# Nanobody design review: glycerol dehydrogenase from Lentilactobacillus

The most distinctive feature of this site is an aspartate on a target helix, with a lysine beside it and glutamates nearby. A binder here has to satisfy a largely acidic surface without neglecting its few greasy spots. The target is glycerol dehydrogenase from Lentilactobacillus, possibly a single domain of it, and the binder is a nanobody. No laboratory measurements inform this review: the structures and the binding effects are all computational predictions.

Target sequence: MLHGERVAYGNLVQLSLEKHFEEIQVLLKLYGTLKLPRSLKELGFKAPSEKLVHQIAAETVTPEKAIHLLPFKVTEPAVAEAISRLEEITDKYKTSVTINN

Starting nanobody: QVQLVESGGGLVQAGGSLTLSCVASGRTFSTYVMGWFRQAPGKEREFVAAIYSFDGSTNYADSVKGRFTISRDDAKNTVYLQMNSLKPEETAVYYCAARGRYTGGYGEENFKYWGQGTQVTVSS

Structure prediction before any mutation:
Amino acid sequence: MLHGERVAYGNLVQLSLEKHFEEIQVLLKLYGTLKLPRSLKELGFKAPSEKLVHQIAAETVTPEKAIHLLPFKVTEPAVAEAISRLEEITDKYKTSVTINN
Amino acid sequence: QVQLVESGGGLVQAGGSLTLSCVASGRTFSTYVMGWFRQAPGKEREFVAAIYSFDGSTNYADSVKGRFTISRDDAKNTVYLQMNSLKPEETAVYYCAARGRYTGGYGEENFKYWGQGTQVTVSS
Repeated sequence: MLHGERVAYGNLVQLSLEKHFEEIQVLLKLYGTLKLPRSLKELGFKAPSEKLVHQIAAETVTPEKAIHLLPFKVTEPAVAEAISRLEEITDKYKTSVTINN
Repeated sequence: QVQLVESGGGLVQAGGSLTLSCVASGRTFSTYVMGWFRQAPGKEREFVAAIYSFDGSTNYADSVKGRFTISRDDAKNTVYLQMNSLKPEETAVYYCAARGRYTGGYGEENFKYWGQGTQVTVSS
């Protein structure tokens, strides 16, 4: 029922859908400090997959079931790509910050 | 299943340049995060560079940043590693590897598909 973490993640997905990548970078730093989820793994999914991404995208574009994720008015493939793109952006961000020689 | 074949290794003098190629066959190349790893004699395999599928953005190990460039050509299912200003300690077997978009991280355990490796030898 209460999925405040899903709403926080959904904001990043919306920015990815709109291709507002600079804003994503700002929020990734803030979310890291606030311990908010920046990826499907941080949201609690153990083994994110293409199947899961498409399931989430399908539920997001259904008006009756677009519960607290995002009010997306775009196609399922567009949402699935936005999620996939966000996963890569977060991965790059996290690994760039933590890579040591 | 994806098959990866590296080429372009060889002997080069310190300060020289070399370009490695990795051709992928099988499944759609464009859906993978591609990477290069290397293993020097007596050492563990280490991350060198990665290139992401969504926009071709890249990340590098600090030791090669500024000298190495990874790139990809999705039409040819090929990833490249341009190595400039080579140092003798970069003598190693270089491996091409592929990872899913959702796995995360640059640990070798996160990469499912690997090439056979190509030897790069940098002499002084």

Residues are numbered sequentially along each chain. The aspartate is the target's Asp91. In the starting model, the binder's Arg99, in CDR3, forms a salt bridge with it, and Tyr52, in CDR2, hydrogen-bonds to it. Also in CDR2, Ser53 and Phe54 meet the target's Glu88. Further along CDR3, Tyr102 reaches a separate pocket lined by the target's Pro48, Ser49, Glu50, Val53, Ser84 and Glu87. This is the first working design.

## 1. Tyr102Asn/Thr103Trp

Owing to Tyr102Asn/Thr103Trp, the complex is predicted to weaken greatly. Tyr102 lies against the Pro48–Val53 pocket and hydrogen-bonds to the target's Ser84, while the backbone of its neighbor Thr103 bonds to the target's Lys41. With both replaced, the model finds no reliable placement for the binder. Asparagine is small and has no ring, so it probably cannot fill the space tyrosine occupied. The tryptophan's share of the loss is unknown. The starting nanobody remains the working design.

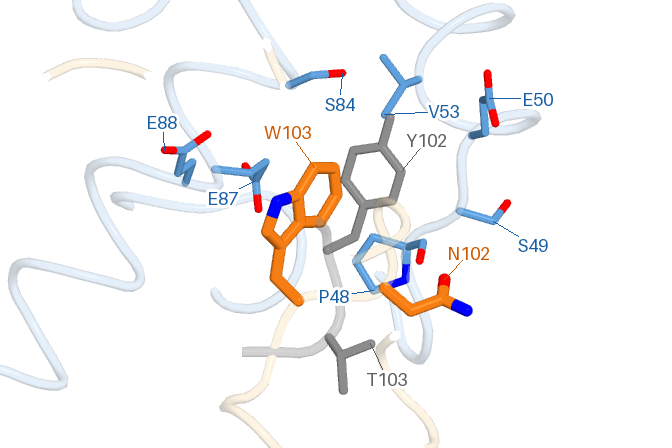
Tyr102Asn/Thr103Trp, old side chains gray and new ones orange, near the target's Pro48, Ser49, Glu50, Val53, Ser84, Glu87 and Glu88 in blue. These views use one predicted model apiece and draw its polar contacts as dashes; the text counts only contacts that most of the models share.

## 2. Ser53Asp/Tyr102His

Ser53Asp/Tyr102His yields a binder that, compared to the working design, is predicted to grip the target far less firmly. Ser53 bonds to the target's Glu88 through both its backbone and its side chain, and Tyr102 fills the pocket described above. Neither set of contacts can be traced in the new model, which has no dependable pose. Aspartate brings a negative charge towards Glu88, and repulsion is a likely contributor. Histidine changes the pocket at the same time, so the blame cannot be divided. The working design is unchanged.

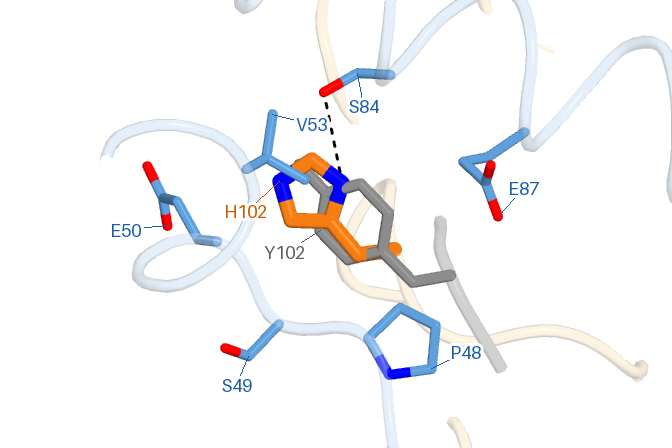
Tyr102His beside the target's Pro48, Ser49, Glu50, Val53, Ser84 and Glu87.

## 3. Asn59Trp/Tyr102Asn

Against the target, Asn59Trp/Tyr102Asn makes for a much worse binder, by prediction. Asn59, at the edge of CDR2, hydrogen-bonds to the target's Ser96, and Tyr102 holds the pocket. Once again the model cannot place the binder with confidence. Asparagine at 102 now has a different partner and the result is similar, which fits the idea that the pocket needs more than a small polar group. The large tryptophan at 59 could still contribute. Neither substitution is kept.

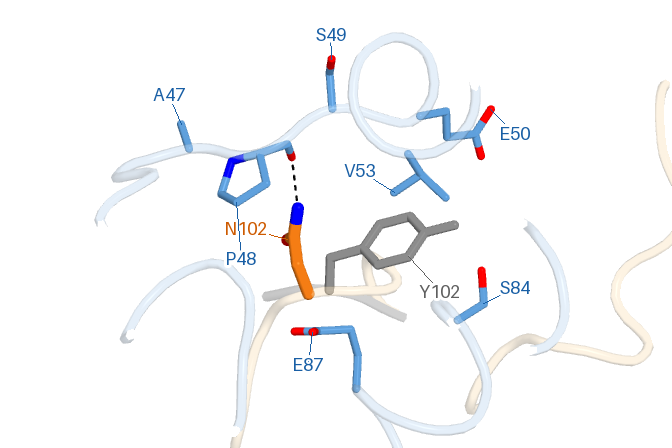
Tyr102Asn beside the target's Ala47, Pro48, Ser49, Glu50, Val53, Ser84 and Glu87.

## 4. Tyr52Trp/Tyr106Leu

Owing to Tyr52Trp/Tyr106Leu, the complex is predicted to strengthen greatly. Tyr52 lies against the target's Glu88, Asp91 and Lys92, with hydrogen bonds to Asp91 and to the backbone of Lys92. Trp52 keeps the Asp91 bond, gives up the one to the Lys92 backbone, and extends its packing to Thr95. In CDR3, Tyr106 had rested on Thr95 and Ile99, whereas Leu106 only grazes Thr95. The wider aromatic surface of tryptophan plausibly helps.

Elsewhere, the binder's Asp55 gains a salt bridge with Lys92, while the bonds from Asn59 and Thr103 disappear. The gain belongs to the pair, since neither substitution was tested alone. Both are carried forward in the new working design.

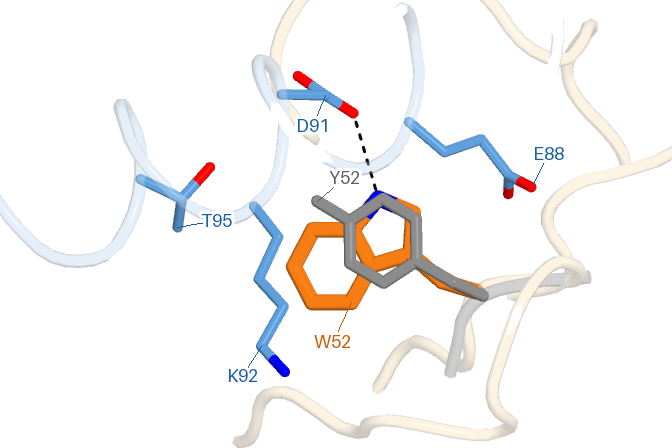
Tyr52Trp beside the target's Glu88, Asp91, Lys92 and Thr95.

## 5. Arg99Lys/Gly100Ser

Arg99Lys/Gly100Ser yields a binder that, compared to the working design, is predicted to grip the target more firmly. The gain is plain, though smaller than the previous one. Arg99 forms a salt bridge with the target's Asp91, and Lys99 retains it, as expected when one positive charge replaces another. Residue 100 has no steady target contact before or after. Nearby, the binder's Arg101 picks up a hydrogen bond to Ser84 and packing on Arg85. These contacts do not show which substitution matters. Both join the working design.

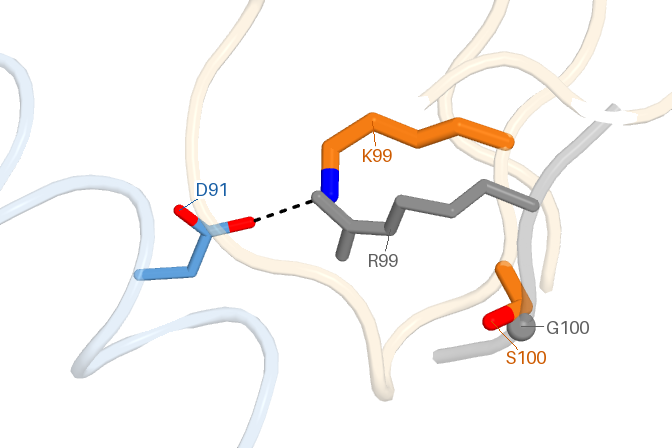
Arg99Lys/Gly100Ser beside the target's Asp91.

## 6. Ser57Asn/Tyr102Phe

Against the target, Ser57Asn/Tyr102Phe makes for a worse binder, by prediction. In the current model, Ser57 hydrogen-bonds to the target's Lys92; Asn57 merely packs on it. Tyr102 now bonds to both Glu50 and Ser84. Phe102 stays in the pocket but loses those bonds, as it must without a hydroxyl. Arg101 also loses its bond to Ser84. Filling the pocket therefore seems insufficient by itself, though the change at 57 may share the cost. The working design stands.

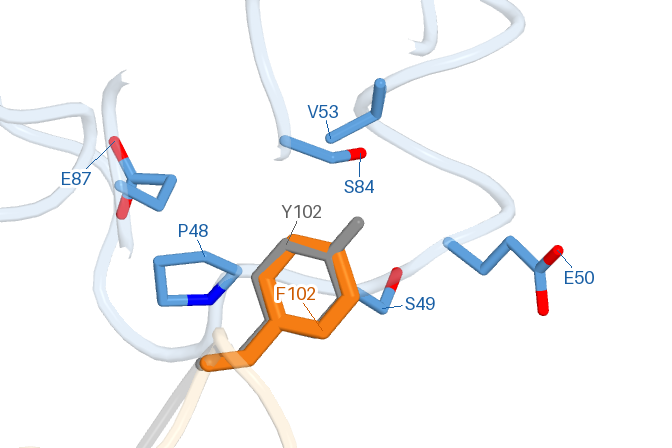
Tyr102Phe beside the target's Pro48, Ser49, Glu50, Val53, Ser84 and Glu87.

## 7. Tyr102Lys/Gly105Ser

Owing to Tyr102Lys/Gly105Ser, the complex is predicted to weaken greatly. Lys102 leaves most of the pocket, keeping only glancing contact with the target's Pro48 and Asp91. The backbone bond from Gly105 to Asp91 is lost, although neighboring Gly104 supplies a similar one. Arg101 loses its bond to Ser84. Lysine's positive charge might look attractive beside Glu50 and Glu87, but it has no ring to cover the pocket, a probable reason for the loss. Neither substitution is adopted.

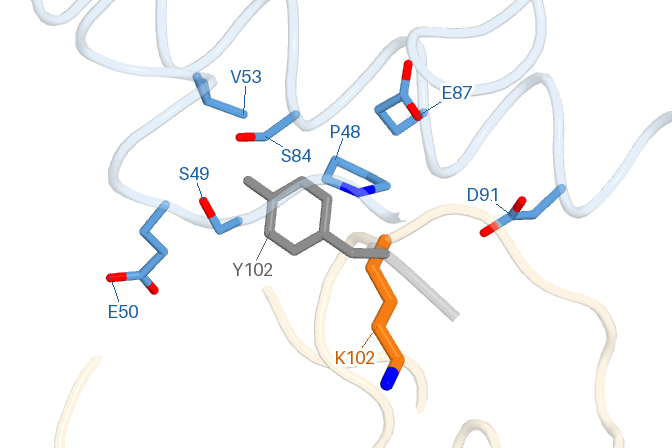
Tyr102Lys beside the target's Pro48, Ser49, Glu50, Val53, Ser84, Glu87 and Asp91.

## 8. Tyr32Leu/Lys99Arg

Tyr32Leu/Lys99Arg yields a binder that, compared to the working design, is predicted to grip the target far less firmly. Arg99 keeps the salt bridge with the target's Asp91, and residue 32, in CDR1, has no steady target contact in either version. The visible losses lie elsewhere: Phe54 no longer packs on Phe21, and Arg101 drops its bond to Ser84. The contacts do not account for so large a fall. Lys99 and Tyr32 both stay.

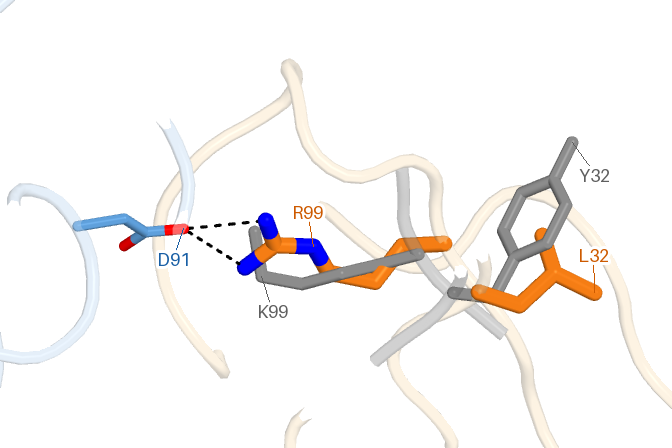
Tyr32Leu/Lys99Arg beside the target's Asp91.

## 9. Phe54Gly/Gly104Tyr

Against the target, Phe54Gly/Gly104Tyr makes for a much worse binder, by prediction. Phe54, in CDR2, packs on the target's Phe21, Arg85, Glu88, Ile89 and Lys92, and its backbone bonds to Glu88. Gly104 only brushes Asp91. The altered binder has no trustworthy pose. Glycine has no side chain to cover Phe21 and Ile89, which probably hurts, but a bulky tyrosine in CDR3 may hurt too. The working design keeps Phe54 and Gly104.

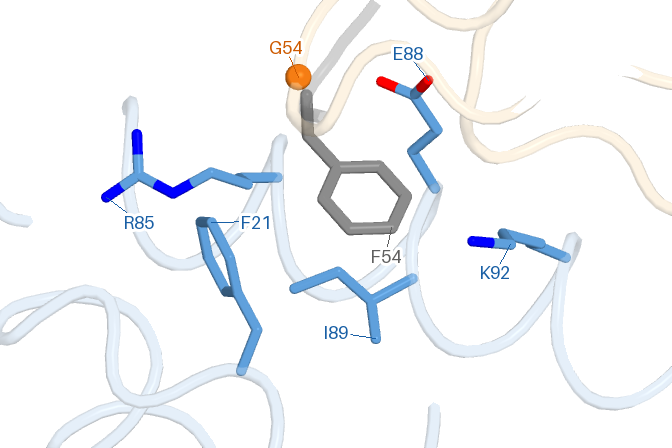
Phe54Gly, laid onto the earlier design's pose, beside the target's Phe21, Arg85, Glu88, Ile89 and Lys92.

## 10. Thr31Asn/Tyr102Pro

Owing to Thr31Asn/Tyr102Pro, the complex is predicted to weaken greatly. Thr31, in CDR1, makes only slight contact with the target's Glu81, while Tyr102 fills its pocket and bonds to Glu50 and Ser84. The new model offers no reliable pose. Proline has neither an aromatic ring nor a hydroxyl, so it likely cannot stand in for tyrosine. The effect of Asn31 remains unresolved, and the working design does not change.

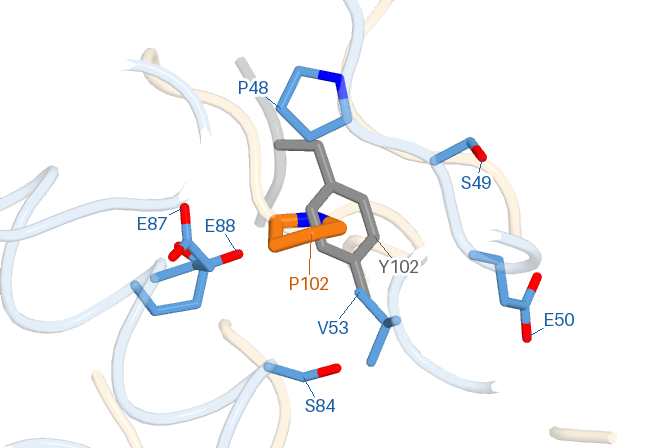
Tyr102Pro beside the target's Pro48, Ser49, Glu50, Val53, Ser84, Glu87 and Glu88.

## 11. Val33Tyr/Ser53Asn

Val33Tyr/Ser53Asn yields a binder that, compared to the working design, is predicted to grip the target far less firmly. Val33, in CDR1, and Ser53, in CDR2, both meet the target's Glu88: the valine by packing, the serine by backbone and side-chain hydrogen bonds. No dependable pose survives the exchange. Both replacements are larger, and crowding around Glu88 is a reasonable suspicion, though the pair cannot be separated. Val33 and Ser53 remain.

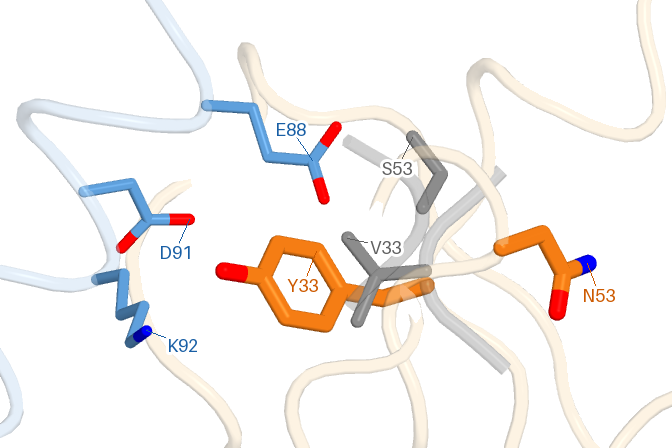
Val33Tyr/Ser53Asn, laid onto the earlier design's pose, beside the target's Glu88, Asp91 and Lys92.

## 12. Arg101Leu/Tyr102Val

Against the target, Arg101Leu/Tyr102Val makes for a much worse binder, by prediction. Arg101 forms salt bridges with the target's Glu81 and Glu88 and a hydrogen bond to Ser84. Leu101 instead packs on Glu50, Val53 and Ser84, while Val102 scarcely reaches Pro48. The binder shifts on the surface, and Gly105 loses its backbone bond to Asp91. Leucine carries no charge to pair with the glutamates, a likely part of the cost, but the loss of Tyr102 is mixed in. Both original residues are retained.

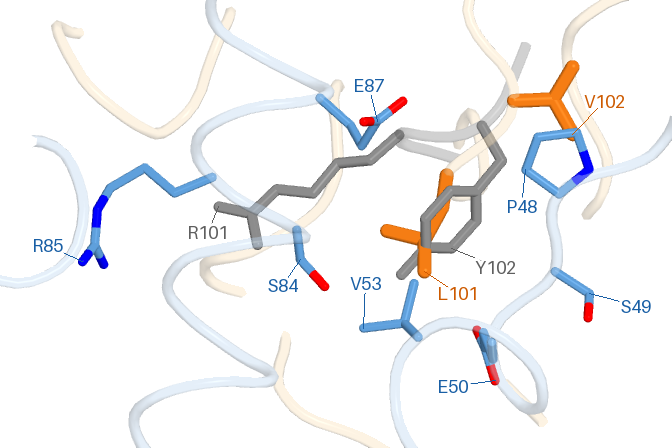
Arg101Leu/Tyr102Val beside the target's Pro48, Ser49, Glu50, Val53, Ser84, Arg85 and Glu87.

## 13. Phe54Leu/Tyr102Phe

Owing to Phe54Leu/Tyr102Phe, the complex is predicted to weaken greatly. Leu54 keeps its backbone bond to the target's Glu88 and packs on Arg85 and Glu88, but loses Phe21, Ile89 and Lys92. Phe102 remains in its pocket without the bonds to Glu50 and Ser84. Arg101 also loses its salt bridge with Glu81. Leucine lacks the flat aromatic ring of phenylalanine, which may explain its reduced coverage. The working design holds.

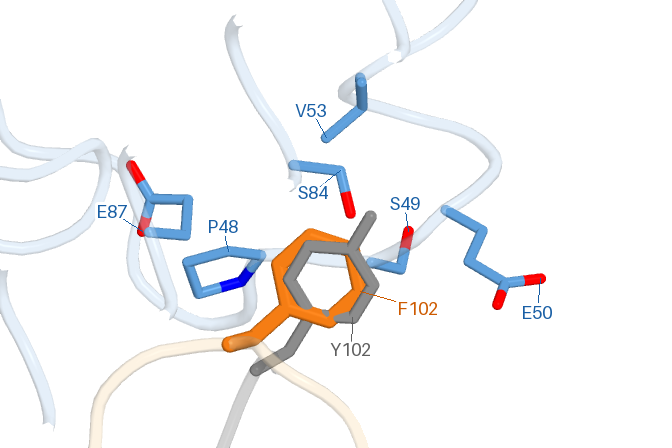
Tyr102Phe beside the target's Pro48, Ser49, Glu50, Val53, Ser84 and Glu87.

## 14. Phe54Ser/Asp55Glu

Phe54Ser/Asp55Glu yields a binder that, compared to the working design, is predicted to grip the target far less firmly. The binder adopts a different pose. Ser54 now meets the target's Pro77 and Glu81, and Glu55 trades Asp55's salt bridge with Lys92 for ones with Lys19 and Arg85. New salt bridges evidently do not rescue the prediction. Serine is small and polar, so it probably cannot replace the greasy contact made by Phe54. Neither substitution goes forward.

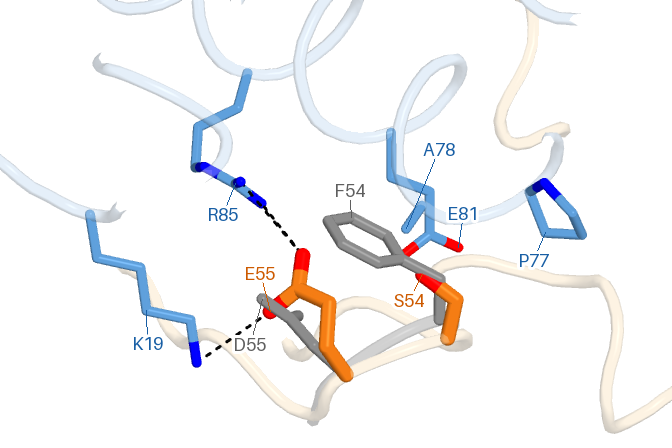
Phe54Ser/Asp55Glu, with the old binder laid onto the new pose, beside the target's Lys19, Pro77, Ala78, Glu81 and Arg85.

## 15. Trp52Tyr/Ser53Leu

Against the target, Trp52Tyr/Ser53Leu makes for a much worse binder, by prediction. Trp52 packs on the target's Glu88, Asp91, Lys92 and Thr95, and Ser53 bonds to Glu88. The changed binder cannot be placed confidently. Leucine has no polar side-chain group to renew serine's bond to Glu88, a probable weakness. Restoring the starting tyrosine at 52 may add to it. The working design keeps Trp52 and Ser53.

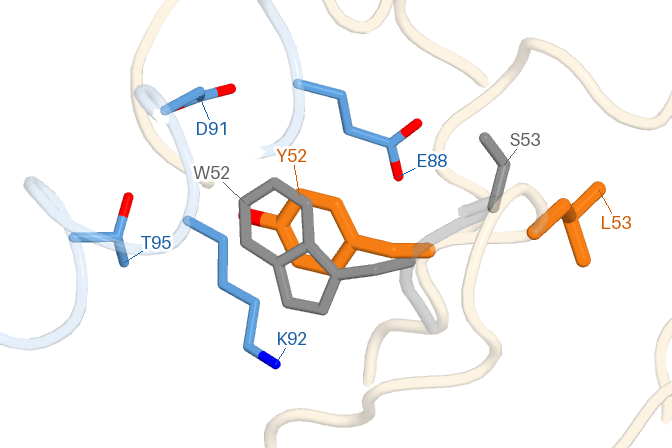
Trp52Tyr/Ser53Leu, laid onto the earlier design's pose, beside the target's Glu88, Asp91, Lys92 and Thr95.

## 16. Arg101Tyr/Gly104Asn

Owing to Arg101Tyr/Gly104Asn, the complex is predicted to weaken greatly. Arg101 bridges the target's Glu81 and Glu88, and Gly104 lies close to Asp91 with little contact. No reliable pose emerges after the change. Tyrosine is uncharged at ordinary pH, so it cannot replace arginine's salt bridges, which likely matters here. Asn104 may contribute as well. Arg101 and Gly104 are kept.

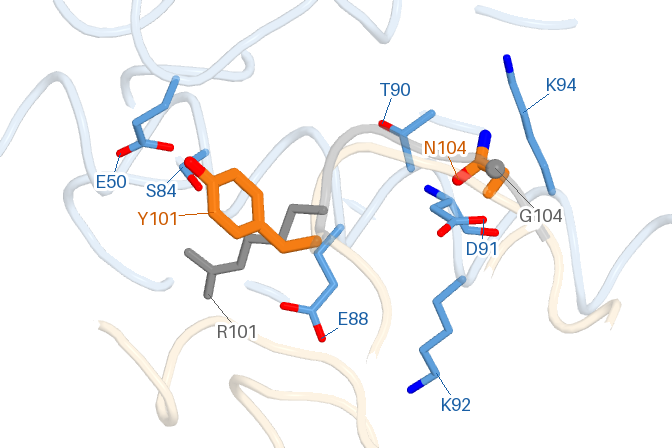
Arg101Tyr/Gly104Asn, laid onto the earlier design's pose, beside the target's Glu50, Ser84, Glu88, Thr90, Asp91, Lys92 and Lys94.

## 17. Trp52Tyr/Phe54Leu

Trp52Tyr/Phe54Leu yields a binder that, compared to the working design, is predicted to grip the target far less firmly. The pose shifts: Tyr52 moves to the target's Glu81, Ser84 and Arg85, while Leu54 meets Pro77, Ala78 and Glu81. Contacts with Lys92 from Asp55 and Ser57 are lost, as is Val33's packing on Glu88. Two smaller hydrophobic surfaces may anchor CDR2 less well, although the separate effects are unknown. The working design is not replaced.

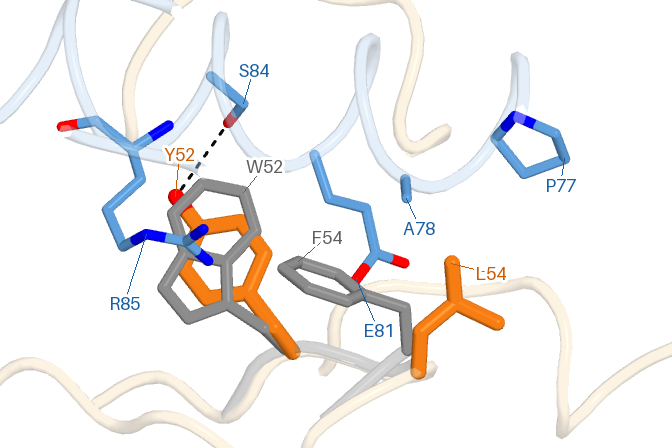
Trp52Tyr/Phe54Leu, with the old binder laid onto the new pose, beside the target's Pro77, Ala78, Glu81, Ser84 and Arg85.

## The final design

The best design overall is the one reached with Arg99Lys/Gly100Ser, which also carries Tyr52Trp/Tyr106Leu. It is predicted to bind far better than the starting nanobody, with moderate confidence in the modelled interface.

Final sequence: QVQLVESGGGLVQAGGSLTLSCVASGRTFSTYVMGWFRQAPGKEREFVAAIWSFDGSTNYADSVKGRFTISRDDAKNTVYLQMNSLKPEETAVYYCAAKSRYTGGLGEENFKYWGQGTQVTVSS

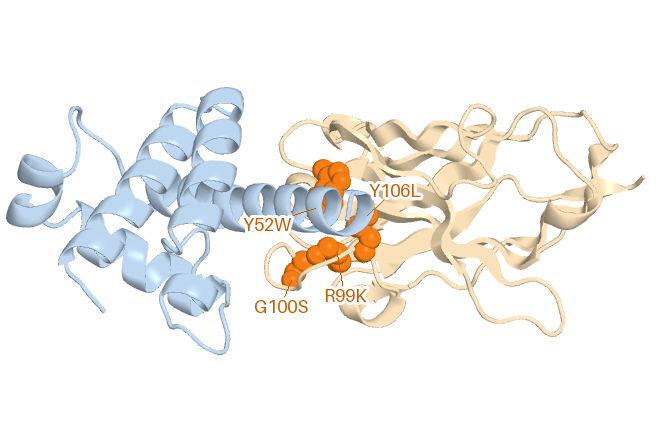
The whole final complex, target pale blue and binder pale orange, with the changed side chains Trp52, Lys99, Ser100 and Leu106 as orange spheres.

## What this target wants from a binder

The predictions favor an aromatic CDR2 anchored around the target's Glu88, Asp91 and Lys92. Tryptophan at 52 is the preferred choice: it arrived with a large gain, and both returns to tyrosine came with large losses, though always alongside another substitution. Position 54 favors phenylalanine, which covers Phe21 and Ile89; glycine, serine and leucine all accompanied losses. Between them, position 53 favors a small serine that bonds to Glu88, over aspartate, asparagine or leucine.

In CDR3, the predictions favor tyrosine at 102, where a ring fills the pocket and a hydroxyl bonds to Glu50 and Ser84. Phenylalanine supplies only the ring, and no other replacement tried there held up. Position 101 favors arginine, whose positive charge answers Glu81 and Glu88. Position 99 needs a positive charge for Asp91; lysine looks preferable to arginine, but the contacts do not say why, and each comparison included a second change.

The things to avoid are uncharged residues at 101, small or non-aromatic ones at 102, and loss of the ring at 54. Bulk at 33 or 104 also looks risky, with less certainty. Because every candidate combined two substitutions, testing them singly would sharpen each of these lessons.